A helix and its adjoining loop posed a mixed chemical problem for a binder: charged and polar side chains lay among exposed aromatic rings and small residues, so covering one kind of surface meant accommodating the other. The site belonged to a HEPN domain-containing protein from a Candidatus Woesearchaeota archaeon, and the binder was an 84-residue miniprotein.

Target sequence: MKCFMEKHHFEQAKLWLEGAKYIASCATEDNNKYAVAVAMAVHSIIKANDTLTYKYLQEVAKRHDEAPKLFEEAIKRHGLDGKSSYKHIIYEAIGNKAKAEYRGAFFSKNDFESIRRNAEKFIKMIEELV

Starting binder sequence: MVKYKDVEVIEEDGKLYAIIQGKTFDLSGQKSSYNLVPIDLKLDEVDYVMLNKIANDEPNGYFLVIFLKDGRMFAIKVSDVEEV

Co-folded model of the target and the binder:
């Protein structure tokens, strides 16, 4: 049960990121594709964090703004201090989610590429730990 | 002082201010998309800040996000905050 739930969260994180890349690559000239792609990349980071916190704390964030605190708790309680700097990737993801929820918010290709690179870095870090 | 790229957050006379492109904004008691920024919020409670551009053609078209060490967050549309 516990191992299955960790794998479930991690598989979802990877699928969310692949979906984000697919939407961002669409040929449409509707720039809303980047807003959708950013939202999906944010979700991939949160699901990757859920993988870590489920493994080490047997819990996941109930709200996205709780994710950085749970990340830090997992890091501190299990001697993973070398990974503490990755917390800012979660913060930036949540900040982009807050922007994405604002009506009329604009996301550029560069905005998406920035969070995509962070999501890939974060997922790789989680993969090394789980 | 908490600083990220294009925004600086400072504490003056017990109040928090954001400095964005040379303009100063009082953050105390501002309505965010989540709740009100506490009037007595201190700089040492802040863990991270970031500034997101909303639209190029909107005056002060930035979204300022403030993350606290205790896990609270505030997301403020800068154009809704009076410049001091």
């Amino acid at each position: 049960m516990k191992c299955f739930m960790e794998k479930h969260h991690f598989e979802q994180a990877k699928l969310w990121l692949e979906g984000a890349k697919y939407i961002a690559s669409c040929a449409t000239e509707d720039n809303n594709k980047y807003a959708v792609a950013v939202a999906m990349a944010v979700h991939s980071i949160i699901k990757a964090n859920d993988t870590l916190t489920y493994k080490y704390l047997q819990e996941v964030a109930k709200r996205h703004d709780e994710a950085p605190k749970l990340f830090e708790e997992a890091i501190k309680r299990h001697g993973l201090d070398g990974k503490s700097s990755y917390k800012h990737i979660i913060y930036e993801a949540i900040g982009n989610k807050a922007k994405a929820e604002y009506r009329g918010a604009f996301f550029s290709k560069n905005d998406f590429e920035s969070i995509r690179r962070n999501a890939e870095k974060f997922i790789k870090m989680i993969e090394e730990l789980v | 002082m908490v600083k990220y790229k294009d925004v600086e957050v400072i504490e003056e006379d017990g109040k928090l201010y954001a400095i964005i492109q040379g303009k100063t904004f009082d953050l105390s008691g501002q309505k965010s998309s989540y709740n009100l920024v506490p009037i007595d919020l201190k700089l040492d409670e802040v863990d991270y800040v970031m500034l997101n551009k909303i639209a190029n053609d909107e005056p002060n078209g930035y979204f300022l996000v403030i993350f606290l060490k205790d896990g609270r967050m505030f997301a403020i549309k800068v154009s809704d905050v009076e410049e001091v």

All structures were computed, and the effect of each edit was inferred from the modelled interface rather than measured. Each candidate was made from, and compared with, the current lead, initially the starting binder.

The first candidate had leucine in place of Asp47, on binder strand 5, and its computed binding was far weaker. The aspartate had formed a salt bridge with target Lys87 and had both hydrogen-bonded to and rested against target Tyr91. Leucine could supply neither polar interaction, which probably explains why no reliable binding pose emerged.

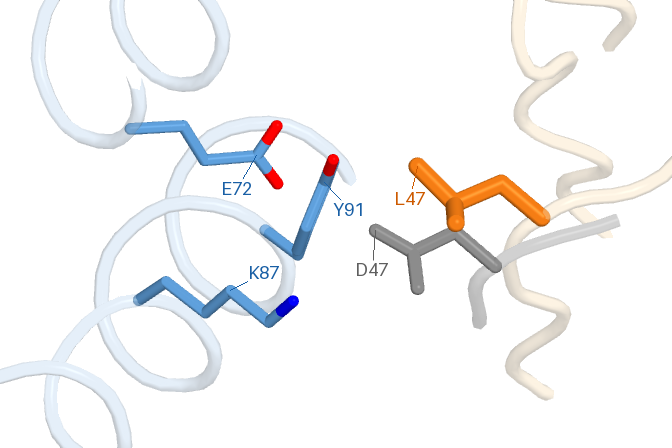
Leucine (orange) in place of binder Asp47 (gray), with target Glu72, Lys87 and Tyr91 (blue). Throughout, dashed lines are the polar contacts of just the one model drawn; only those that persist from model to model count as bonds in the text.

Glutamine in place of Glu58 was expected to leave the complex essentially unchanged. Neither side chain at this binder loop position touched the target consistently, and the edit was not retained.

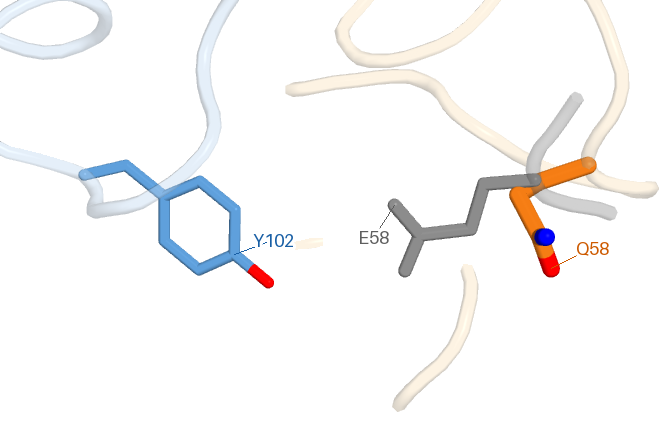
Glutamine in place of binder Glu58, with target Tyr102.

Valine in place of Tyr48, on strand 5, pushed predicted binding downward. The tyrosine had lain against target His88, Tyr91 and Glu92 and hydrogen-bonded to the glutamate. The variant could not be placed with confidence, suggesting that valine was too short to cover this patch.

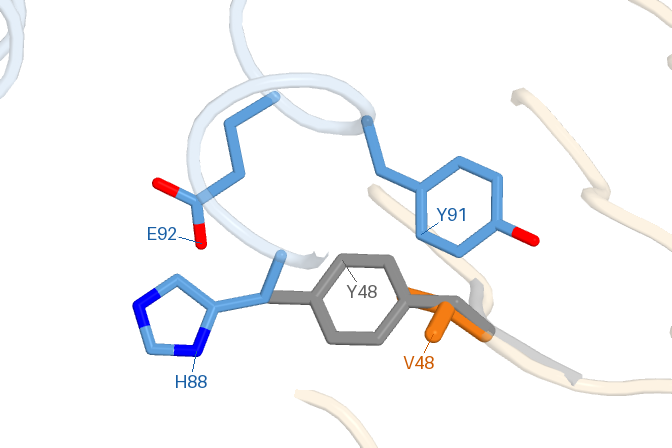
Valine in place of binder Tyr48, laid onto the earlier design's pose, with target His88, Tyr91 and Glu92.

The variant with leucine in place of Phe63, on strand 6, gained predicted affinity and became the current lead. Phenylalanine had contacted target Ala98 and Lys99, whereas leucine met Lys99 and Tyr102. Binder Ser33 gained packing and a hydrogen bond with target Tyr102, and binder Tyr34 reached target Glu101, while binder Ile54 and Met73 lost contact with target Tyr102 and Ile94, respectively. A smaller nonpolar side chain may have let the binder settle more favorably against the target loop.

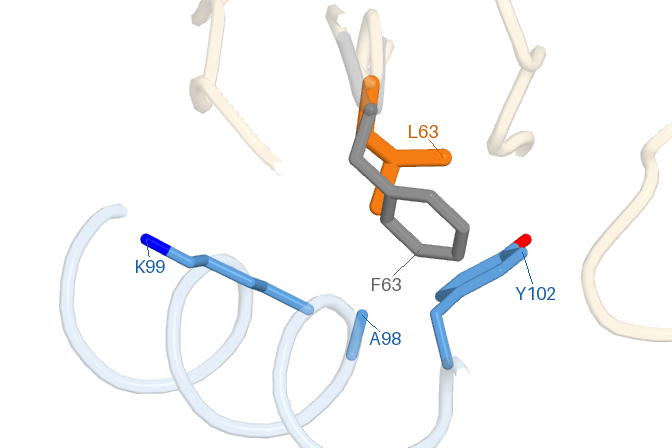
Leucine in place of binder Phe63, with target Ala98, Lys99 and Tyr102.

Compared with the current lead, the binder carrying glutamate in place of Ile54 and arginine in place of Val65 showed a large loss of predicted affinity. Loop residue Ile54 had leaned on target Lys99, and Val65, on strand 6, had grazed target Gly95. No dependable pose remained. Burying either new charge could have been costly, but their effects were not separated.

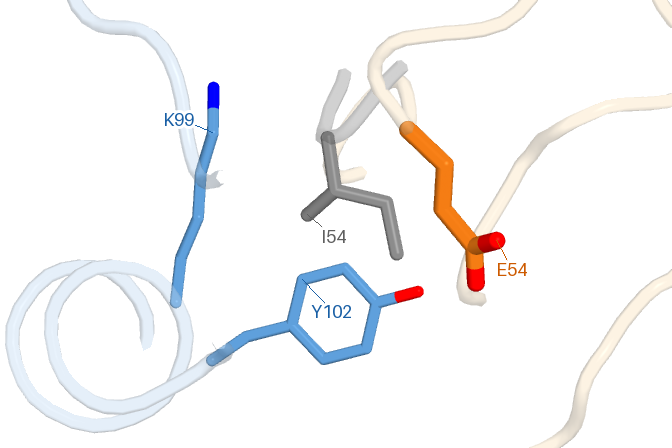
Glutamate in place of binder Ile54, with target Lys99 and Tyr102.

For tyrosine in place of Met50 together with serine in place of Val65, tighter binding was computed, and both edits were carried forward. On strand 5, tyrosine preserved methionine's contacts with target Glu92 and Gly95 and added a hydrogen bond to Asn96; serine, like valine, only brushed Gly95. Binder Asn52 switched its hydrogen bond from the target Gly95 backbone to Asn96, and binder Tyr34 left target Ala98. Binder Ile54 moved from target Lys99 to Ala105 and formed a backbone-to-backbone hydrogen bond with Phe106. A flat ring plausibly suited the surface left open by glycine, although neither edit could be credited alone.

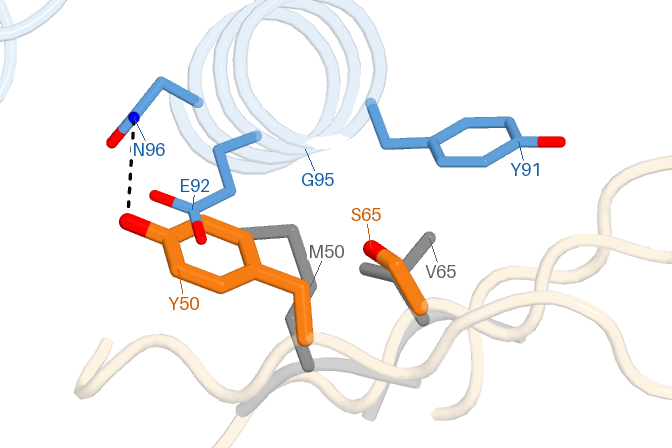
Tyrosine and serine in place of binder Met50 and Val65, with target Tyr91, Glu92, Gly95 and Asn96.

Methionine in place of both Tyr50 and Phe67 was expected to weaken the complex greatly. The edits removed one ring from target Glu92 and Gly95, along with its hydrogen bond to Asn96, and another, on strand 6, from target Tyr91 and Ile94. The binder's placement became uncertain, perhaps because flexible chains replaced two rigid surfaces at once.

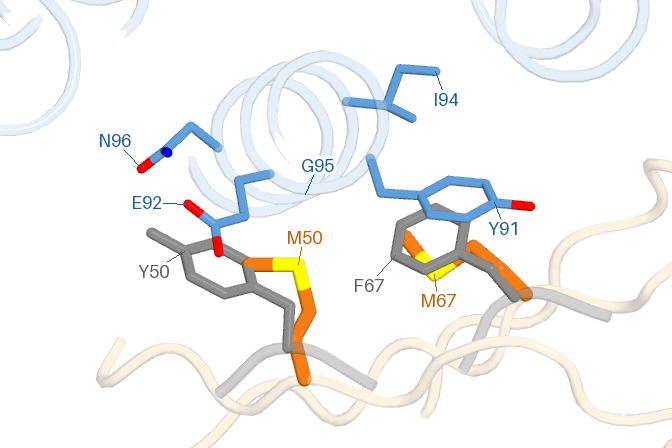
Methionine in place of binder Tyr50 and Phe67, with target Tyr91, Glu92, Ile94, Gly95 and Asn96.

Phenylalanine in place of Tyr48 pushed predicted binding upward and was incorporated into the current lead. The ring stayed against target His88 and Tyr91 but gave up both packing and hydrogen bonding with Glu92. The lost contacts did not explain the gain. Together with the valine result, it suggested that the ring mattered and the hydroxyl was dispensable.

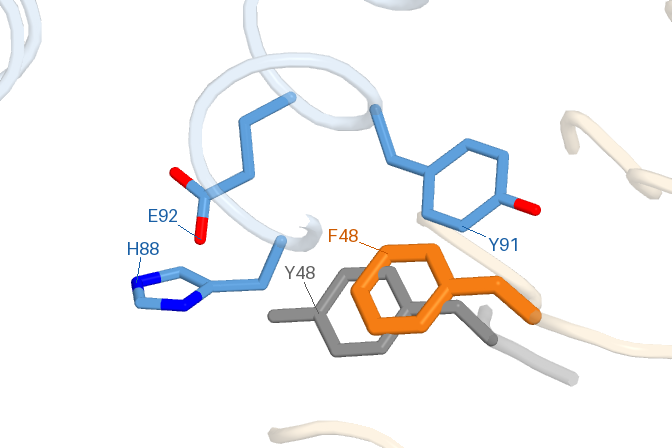
Phenylalanine in place of binder Tyr48, with target His88, Tyr91 and Glu92.

The variant with threonine in place of Leu68, on strand 6, kept roughly the same predicted affinity and was not adopted. Both residues made only glancing contact with target Tyr91, consistent with a peripheral role.

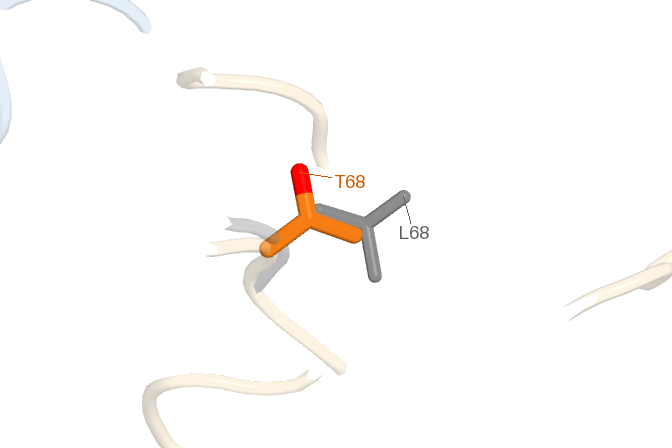
Threonine in place of binder Leu68.

Relative to the current lead, the candidate carrying only methionine in place of Phe67 showed a loss of modelled affinity. Methionine still met target Tyr91 and Ile94, so the contact partners alone did not account for the decline. The broader, rigid ring may simply have fitted them better.

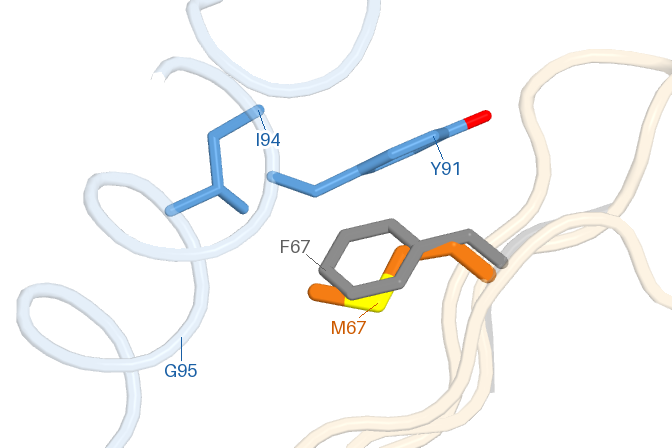
Methionine in place of binder Phe67, with target Tyr91, Ile94 and Gly95.

For arginine in place of Phe48, much weaker binding was computed. The ring's packing against target His88 and Tyr91 gave way to an ill-defined complex. A long, charged side chain apparently could not stand in for an aromatic one here.

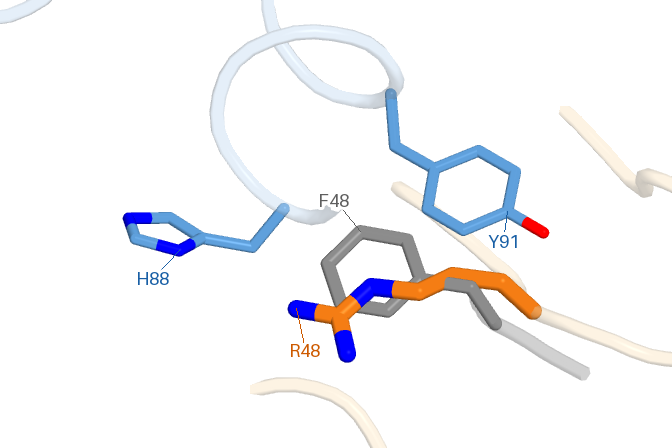
Arginine in place of binder Phe48, with target His88 and Tyr91.

Methionine in place of Ile54, combined with arginine in place of Leu63, was expected to weaken the complex severely. Methionine kept target Tyr102 and Ala105 and added Lys99, but lost the backbone hydrogen bond with Phe106. Leucine in the current lead spanned target Ala98, Lys99 and Tyr102, of which arginine retained only Ala98. The lost bond, a positive charge near Lys99, or both may have been responsible.

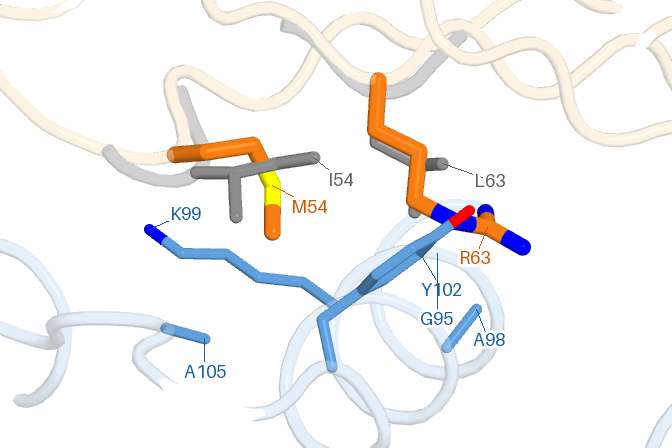
Methionine and arginine in place of binder Ile54 and Leu63, with target Ala98, Lys99, Tyr102 and Ala105.

Asparagine in place of Tyr50 with serine in place of Leu63 moved predicted binding downward. Where tyrosine had covered target Glu92 and Gly95, asparagine merely skimmed them and Tyr91; serine kept target Lys99 and Tyr102 but lost Ala98. Binder Asn52 returned its hydrogen bond from target Asn96 to the Gly95 backbone. Binder Met73 gained contact with target Asp65, and binder Lys77 a backbone hydrogen bond to target Tyr102, seemingly too little to offset two smaller side chains.

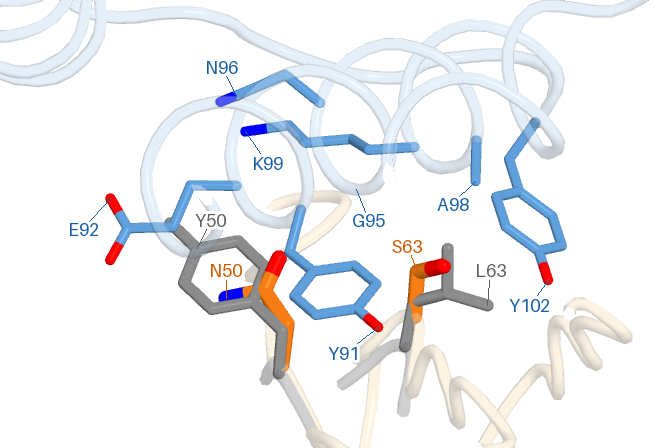
Asparagine and serine in place of binder Tyr50 and Leu63, with target Tyr91, Glu92, Gly95, Ala98, Lys99 and Tyr102.

The variant with serine in place of Asp70, in a binder loop, approximately kept its predicted affinity and was not taken forward. The hydrogen bond to target Lys69 persisted, presumably because it used the binder's backbone. Binder Met73 exchanged target Ile94 for Asp65.

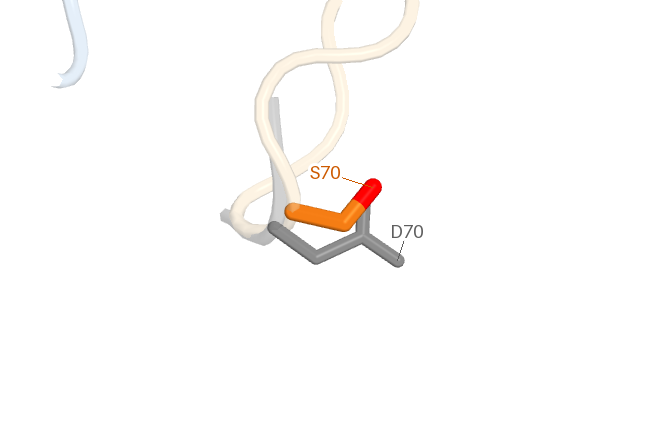
Serine in place of binder Asp70.

Against the current lead, the binder carrying lysine in place of Leu63 showed a large loss of computed affinity. Contacts with target Ala98 and Tyr102 survived, but that with Lys99 disappeared, as it had with arginine. Repulsion between like charges was a plausible cause.

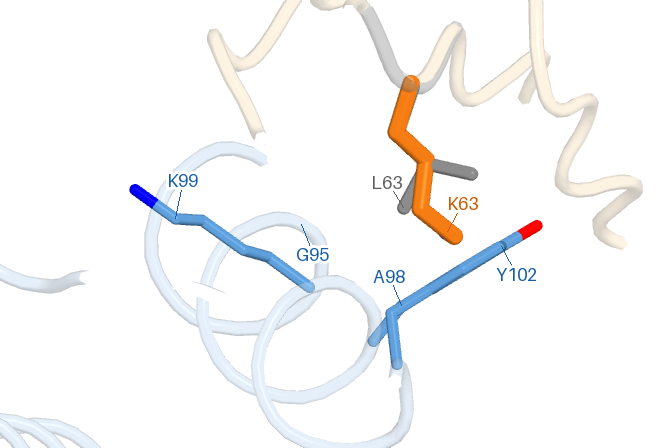
Lysine in place of binder Leu63, with target Gly95, Ala98, Lys99 and Tyr102.

For isoleucine in place of Thr24 with glutamate in place of Ile54, far weaker binding was computed. Position 24, on strand 4, had no persistent target contact before or after. Glutamate retained target Tyr102 but lost Ala105 and the backbone bond with Phe106, making it the likelier cause, although it was not tested alone.

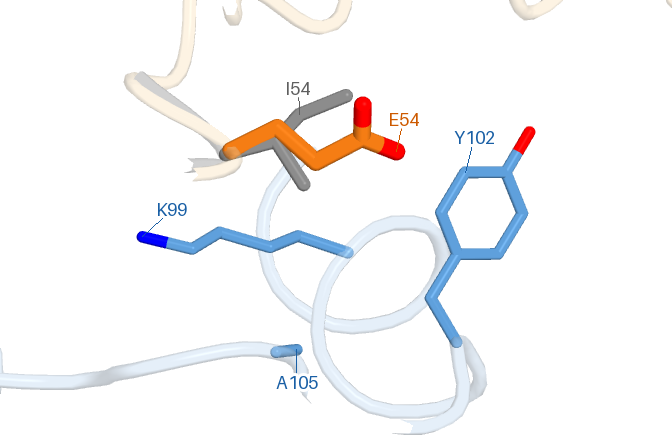
Glutamate in place of binder Ile54, with target Lys99, Tyr102 and Ala105.

Aspartate in place of Asn52 with glutamate in place of Ile54 was expected to weaken the complex sharply. Asn52, on strand 5, had hydrogen-bonded to target Asn96 and rested on Lys99, while Ile54 had held target Tyr102, Ala105 and Phe106. No convincing pose was found. Two carboxylates may have been costly to remove from water, even near a lysine, but their individual contributions remained unresolved.

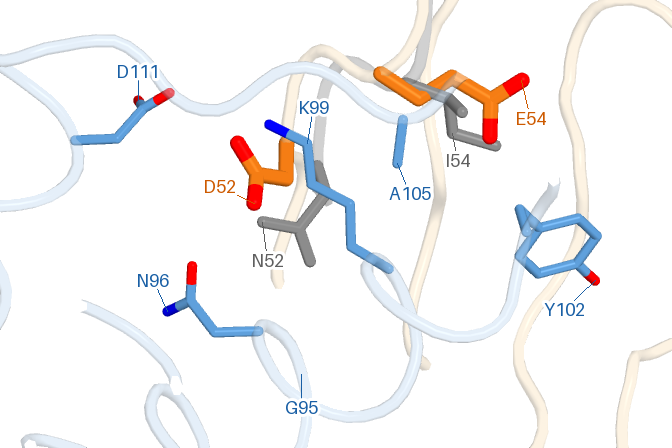
Aspartate and glutamate in place of binder Asn52 and Ile54, with target Asn96, Lys99, Tyr102, Ala105 and Asp111.

The best design overall carried phenylalanine in place of Tyr48, tyrosine in place of Met50, leucine in place of Phe63 and serine in place of Val65. Its interface was confidently modelled, and its predicted binding far exceeded that of the start.

Final binder sequence: MVKYKDVEVIEEDGKLYAIIQGKTFDLSGQKSSYNLVPIDLKLDEVDFVYLNKIANDEPNGYLLSIFLKDGRMFAIKVSDVEEV

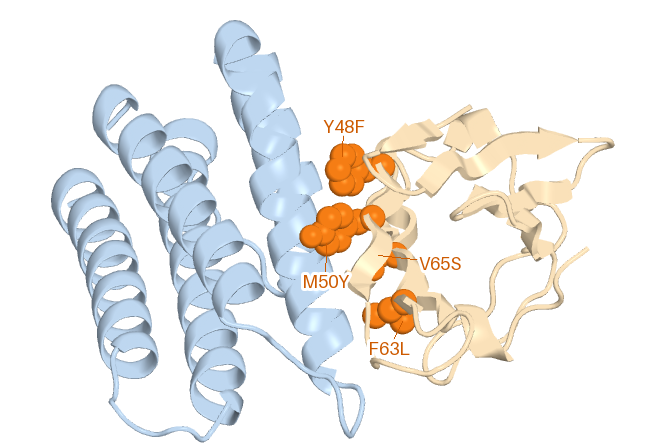
The final complex, with the target in pale blue, the binder in pale orange and side chains differing from the start as orange spheres.

Overall, the predictions favored aromatic and aliphatic side chains on strands 5 and 6, supported by specific polar contacts. They favored aspartate at binder position 47 for target Lys87 and Tyr91, phenylalanine at 48 for His88 and Tyr91, phenylalanine at 67 for Tyr91 and Ile94, and leucine at 63 for Ala98, Lys99 and Tyr102. Support came only from combined edits for tyrosine at 50 over target Glu92 and Gly95, serine at 65, asparagine at 52 beside target Asn96, and isoleucine at 54 against the target loop. In the final model, the hydrogen bond to Asn96 came from binder Asn52 and no longer from Tyr50. Binder positions 58, 68 and 70 tolerated the substitutions tried. The predictions argued against removing the carboxylate at 47, replacing the rings at 48 or 67, placing positive charge at 48 or 63 and, less directly, introducing glutamate at 54.